# Shaping a nanobody against the biotin carboxyl carrier protein

The starting design was a 125-residue nanobody directed at the biotin carboxyl carrier protein of bacterial acetyl-CoA carboxylase. All structures and binding outcomes here came from computational prediction, not experiment.

Target sequence: MVVPEDEAAQNASLIKSPMVGTFYRSPTPDAPPFIQVGSIVQPDTIVCILEAMKVMNEIKAGLHGKVTEILAENASPVEFGQPLFRLGPV

Starting nanobody: QVQLVESGGGLVQAGGSLRLACIASGRTENILVMAWFRQAPGKEREFVAAILWGSGGSYYGESVKGRFTISRDNAKNTVYLQMNRLKPEDTAVYFCAAVVRRGDSPHPSGIPTFWGQGTQVTVSS

Backbone model:
Amino acid sequence: MVVPEDEAAQNASLIKSPMVGTFYRSPTPDAPPFIQVGSIVQPDTIVCILEAMKVMNEIKAGLHGKVTEILAENASPVEFGQPLFRLGPV
Amino acid sequence: QVQLVESGGGLVQAGGSLRLACIASGRTENILVMAWFRQAPGKEREFVAAILWGSGGSYYGESVKGRFTISRDNAKNTVYLQMNRLKPEDTAVYFCAAVVRRGDSPHPSGIPTFWGQGTQVTVSS
């Protein structure tokens, strides 16, 4: 049986934006990113910053997993619920 | 405009400690992040540490984690870098940087980074 990839599992393993803001992968433009593809995250791991109204909001992964894809572009706007990172099995 | 002035650099023996300071002046009300970078002769600039101005969350480069501590005094618009167990490899010009929100848009392209002039740290063996 040829089984397509499990799309539901992929969607369930997303880190989504909890707010409207500007997405940053690092604390400063020239600093290394908080995480990258291949990084192992825990629920309390800081994965990005969302900046809104002069406030830098540290965003936690909220899940355990291995980052497989970065779904938002650095320094770009994101909406509530927008996928930011995809996680896979460790 | 934000102006950054570093101080506290100097010559220190390996294993020693040094504390750098960076004072921000000008339009400081919009500072979001303060950071330290360093550049050794013949090498590219390296991230050292950053602190989020609001929350105080601190972040470190791998080469300094466990030895350096970044801290802030928001009332004085000052960030500090406490450098312990210094090694000759820590010899560099240390630069303070500030990320400042400009404008009122929640979507600012290229939040500017302002830089200080740098302060020399030399660690002798």

Numbering runs sequentially along each chain and follows no antibody scheme.

The nanobody gripped the target's loop from P27 to F34 with both its framework and its CDRs. Framework F37 and R45 met target D30, the latter through a salt bridge, while F47 lay against A31 and P32. Binder V33, A50, Y59 and V99 gathered around target P27 and T28. On the neighbouring strands, binder L32 touched M56, L52 rested on I49 and E58, and S55 and Y59 hydrogen-bonded to E58. CDR3 also reached target T22, Y24 and K54.

## 1. Positions 52 and 111

Changing L to K at position 52 and I to V at position 111 gave a design that ranked far lower than the start, with no reliable pose. In CDR2, L52 had covered target I49 and E58, and in CDR3, I111 had leaned on target Y24. Lysine might seem a natural partner for E58, but placing a charge against I49 could be costly. The two mutations could not be judged separately.

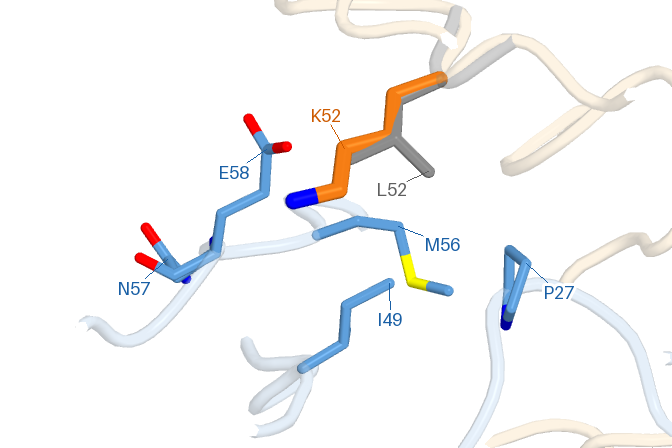
L to K at position 52, overlaid on the earlier pose, with the old side chain gray, the new one orange and target residues including I49, M56 and E58 blue. The close-ups each come from a single predicted structure, whose polar contacts are dashed; a bond that most other predictions lack is treated as absent in the text.

## 2. Positions 52 and 101

With L to R at position 52 and R to Y at position 101, the design ranked lower. The model could not place it with confidence. Arginine again brought charge to a partly hydrophobic site, while tyrosine replaced a flexible CDR3 side chain that had lain along target K54. Either could have been responsible.

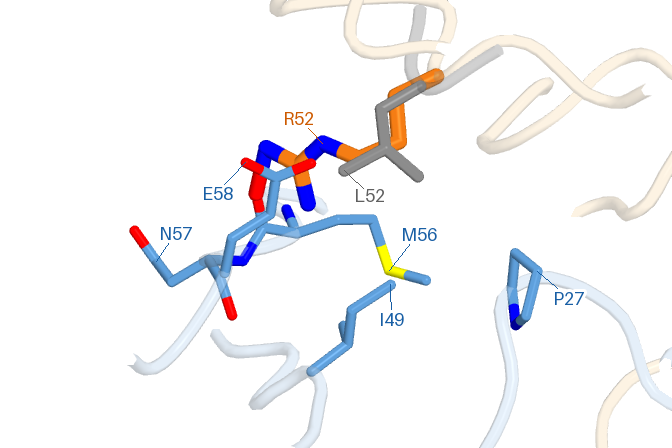
L to R at position 52, with target P27, I49, M56 and E58.

## 3. Position 29

E to D at position 29 left the ranking essentially unchanged. Neither acid made a lasting target contact from this CDR1 position, and although binder V33 lost touch with target T28, there was no evident cost. The starting design remained the current lead.

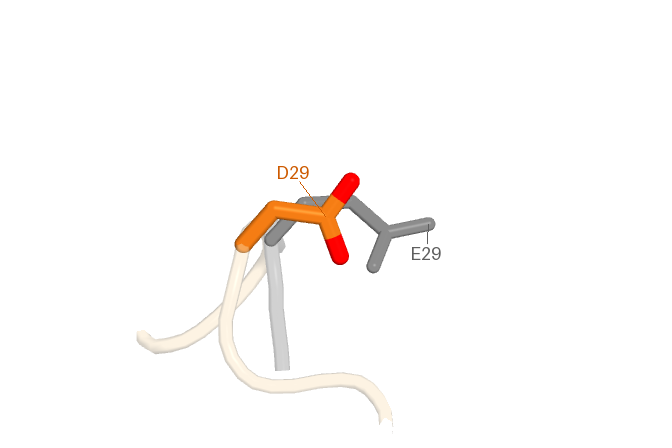
E to D at position 29, with no target residue near enough to show.

## 4. Positions 30 and 113

The next design combined N to Q at position 30 with T to W at position 113, and it ranked lower. No dependable pose emerged. N30 in CDR1 had held no stable contact, and T113 in CDR3 had only grazed target P29. Tryptophan may have been too bulky there, though the glutamine could also have contributed.

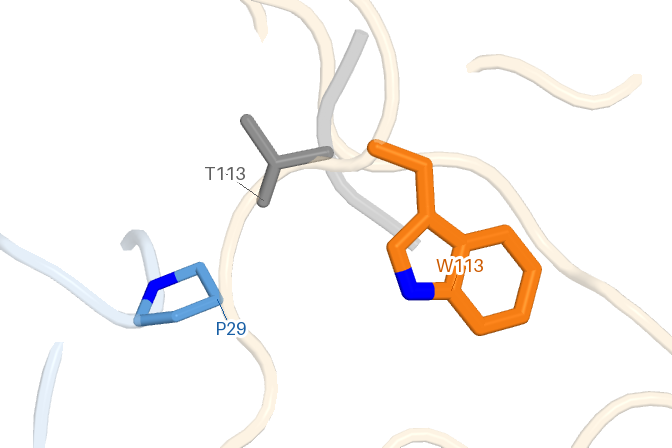
T to W at position 113, overlaid on the earlier pose beside target P29.

## 5. Positions 33 and 107

V to W at position 33, together with H to N at position 107, ranked far lower. The binding mode became uncertain. V33 in CDR1 had sat against target P27 and T28, whereas H107 in CDR3 had merely brushed A75. Crowding by the tryptophan seemed the likelier problem, but this pair could not establish it.

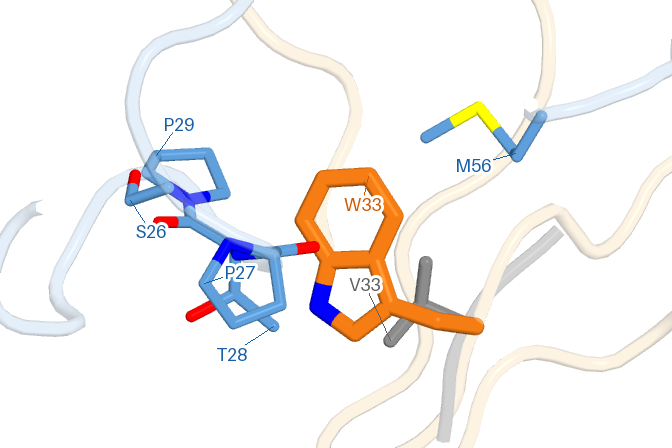
V to W at position 33, overlaid on the earlier pose near target P27, T28, P29 and M56.

## 6. Position 33

On its own, V to Y at position 33 also ranked far lower. Again there was no trustworthy pose. Since both aromatic replacements accompanied large losses, the space against target P27 and T28 probably suited a compact side chain and had little room for a large ring.

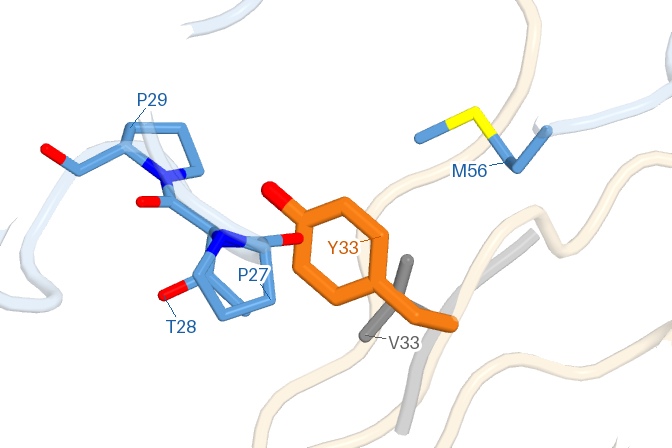
V to Y at position 33, overlaid on the earlier pose near target P27, T28, P29 and M56.

## 7. Positions 54 and 109

A design carrying G to N at position 54 and S to G at position 109 ranked higher and became the current lead. Neither original residue had engaged the target consistently. Now N54 in CDR2 lightly touched target V55 and M56, G109 in CDR3 just reached A75, and binder P106 packed against T22. Glycine may have let CDR3 settle closer, but the asparagine could equally have supplied the gain.

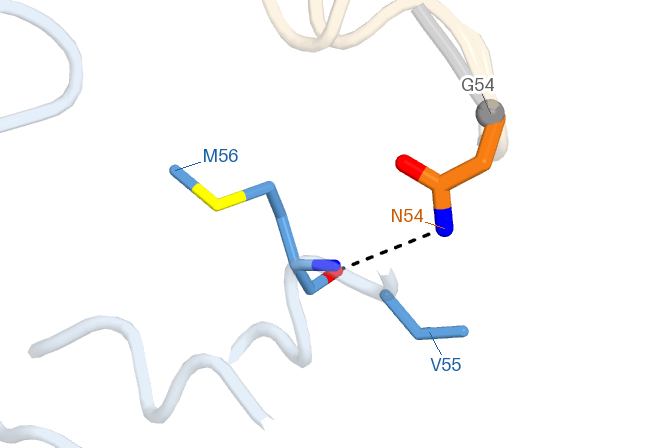
G to N at position 54, beside target V55 and M56.

## 8. Position 102

R to I at position 102 ranked higher again and was carried forward. Neither side chain at this CDR3 position had a persistent target contact, and the packing of binder P106 on target T22 disappeared. The contacts did not explain the improvement.

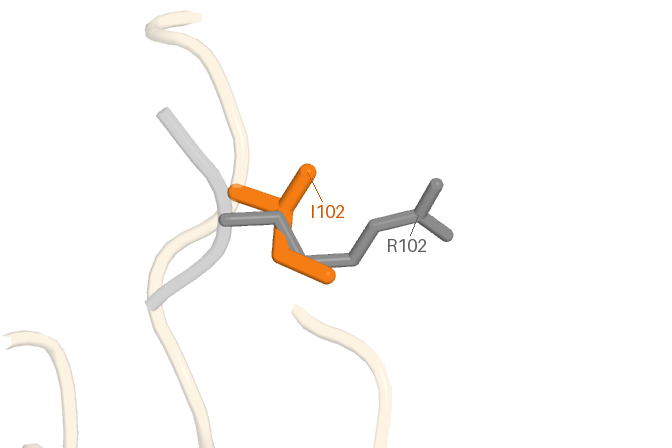
R to I at position 102, with no target residue within drawing range.

## 9. Positions 29 and 111

Pairing E to D at position 29 with I to S at position 111 produced a higher-ranking design, and both mutations entered the current lead. Position 29 still made no regular contact. At position 111, hydrophobic packing on target Y24 gave way to a backbone hydrogen bond with that residue, perhaps because serine allowed a closer approach. The earlier neutral result for D29 pointed toward the serine, although that test had used a different background.

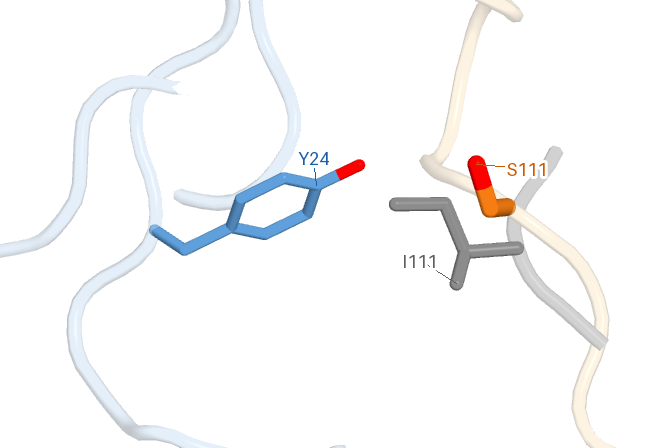
I to S at position 111, beside target Y24.

## 10. Positions 52 and 99

L to I at position 52 with V to H at position 99 ranked lower than the current lead. L52 by now spanned target I49, M56 and E58, but isoleucine kept only M56. In CDR3, histidine contacted target P29 where valine had met T28. Binder F37 and F47 picked up T28 and S55 hydrogen-bonded to E58, while N30 lost the packing on target K54 that it had in the lead. The rearrangement suggested a poorer fit, attributable to either mutation.

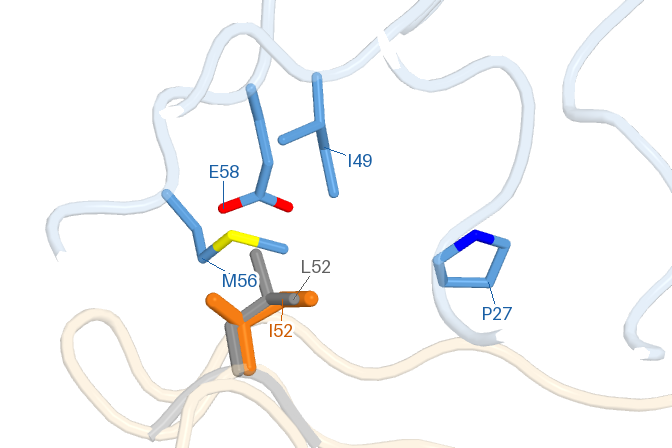
L to I at position 52, with target P27, I49, M56 and E58.

## 11. Position 59

The single mutation Y to E at position 59 ranked far lower, and its pose could not be assigned reliably. This CDR2 tyrosine had done two jobs, packing against target P27 and F34 and hydrogen-bonding to E58. Glutamate removed the ring and would have put a negative charge near E58, a plausible double penalty.

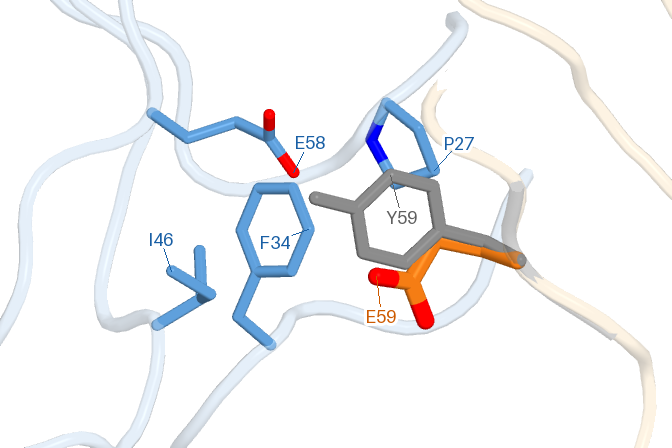
Y to E at position 59, overlaid on the earlier pose with target P27, F34, I46 and E58.

## 12. Positions 59 and 110

When Y to I at position 59 was combined with G to K at position 110, the design ranked lower. Isoleucine preserved the packing on target P27 and F34 but had no hydroxyl for E58. Lysine gave up the faint contacts that G110 in CDR3 had made with target Y24 and A75. Binder F37 gained A31 and W115 gained D30, while N30 no longer packed on K54. The missing hydrogen bond may have mattered, as may the added bulk in CDR3.

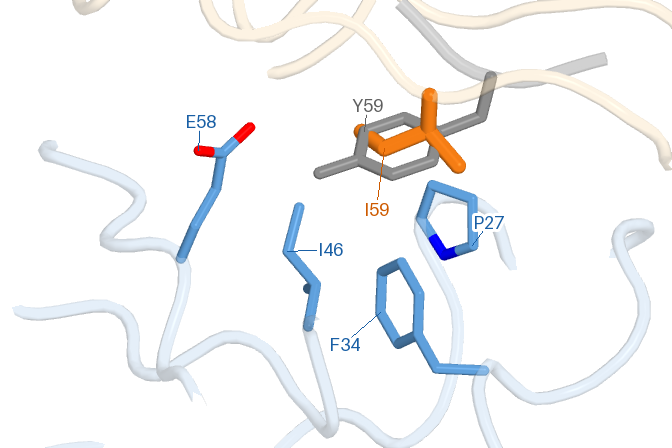
Y to I at position 59, with target P27, F34, I46 and E58.

## 13. Positions 30 and 55

N to I at position 30 plus S to G at position 55 also ranked lower. N30 had both packed against and hydrogen-bonded to target K54, which isoleucine only skimmed. In CDR2, glycine lost serine's marginal contact with target E58. Binder G57 gained a backbone hydrogen bond to E58 and P106 packed on T22, but V33 came away from T28 and M56. Losing the polar partner for K54 was a plausible cause, though it was not isolated.

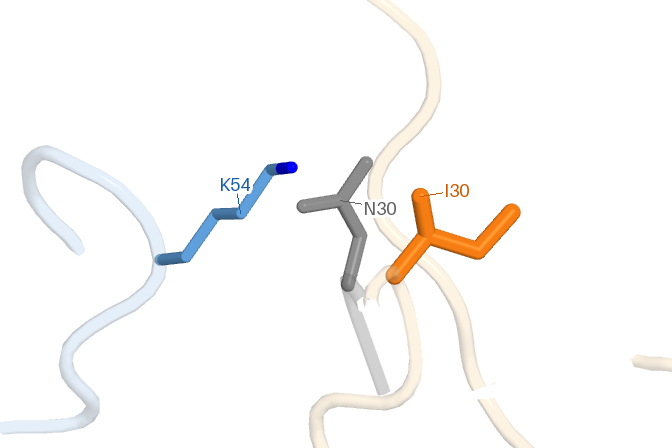
N to I at position 30, beside target K54.

## 14. Position 52

L to F at position 52 ranked far lower. Yet phenylalanine retained target I49, M56 and E58 and added P27, while binder W115 reached D30. The extra contacts did not account for the drop. Every replacement of L52 had appeared in a lower-ranking design, which suggested that leucine's particular shape mattered as well as its hydrophobicity.

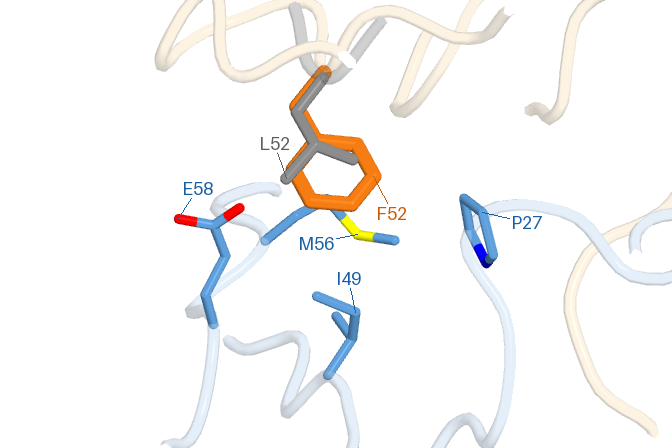
L to F at position 52, with target P27, I49, M56 and E58.

## 15. Position 101

The ranking held about level after R to K at position 101, and the current lead kept its arginine. Both residues packed against target E51 and K54 and formed a salt bridge with E51. A long, positively charged side chain of either kind appeared to serve.

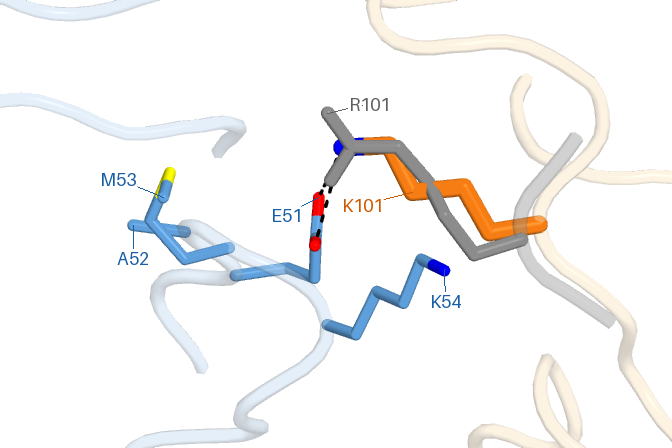
R to K at position 101, with target E51, A52, M53 and K54.

## 16. Positions 59 and 99

Y to W at position 59 with V to S at position 99 ranked far lower. Tryptophan extended the packing from target P27 and F34 to I46 and I49, but lost the hydrogen bond to E58. Serine made only glancing contact with target T28 and P29, where valine had rested on T28. Binder V33 and F47 gained P27 and F37 gained A31, while N30, V33 and L52 lost their packing on K54, M56 and I49, respectively. The larger ring may have displaced its neighbours, although the serine could have shared the blame.

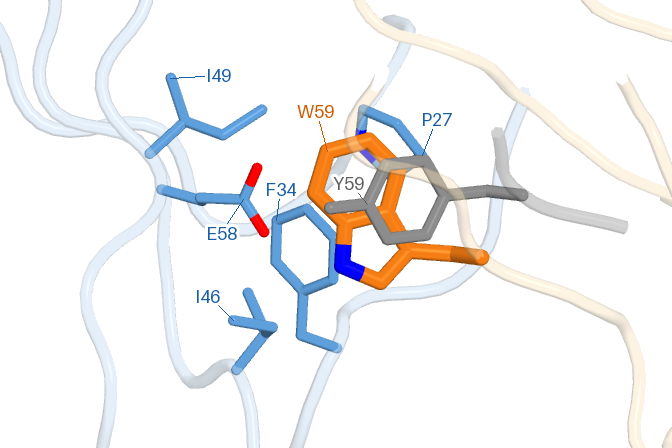
Y to W at position 59, with target P27, F34, I46, I49 and E58.

## What this target wants from a binder

The best design was number 9. It ranked far higher than the start, with a moderately confident predicted interface, and differed by D29, N54, I102, G109 and S111.

Final nanobody: QVQLVESGGGLVQAGGSLRLACIASGRTDNILVMAWFRQAPGKEREFVAAILWNSGGSYYGESVKGRFTISRDNAKNTVYLQMNRLKPEDTAVYFCAAVVRIGDSPHPGGSPTFWGQGTQVTVSS

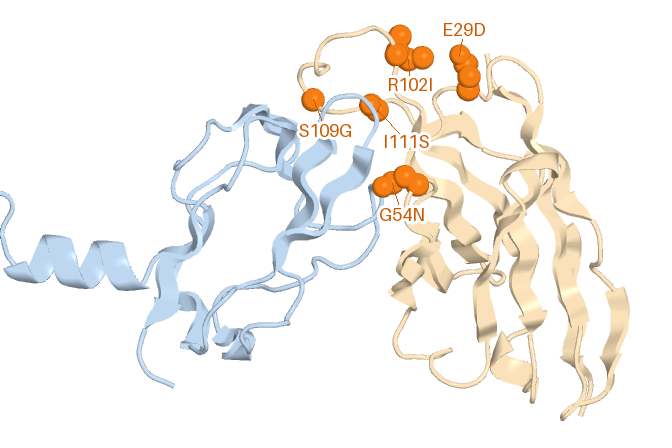
The final complex, with the target pale blue, the binder pale orange and side chains that differ from the start as orange spheres.

The predictions favored keeping the central fit: compact V33 against target T28 and M56, V99 on T28, and leucine at position 52 across I49, M56 and E58. Position 59 did best as tyrosine, offering a ring to target P27 and F34 and a hydrogen bond to E58. Binder L32, F37, R45, F47 and A50 also carried the interface, but were never varied.

Around that centre, the modelled binder supplied polar N30 for target K54 and a positive charge at position 101 for E51. Small CDR3 residues were favored in the combinations tried, with G109 hydrogen-bonding backbone to backbone with target A75 and S111 making a backbone hydrogen bond to Y24. Isoleucine at position 102 helped without an evident contact.

The predictions argued against large aromatics at positions 33 and 52, an acid at 59 and, less directly, positive charge at 52. Added contacts that came with extra bulk at the centre did not improve predicted binding.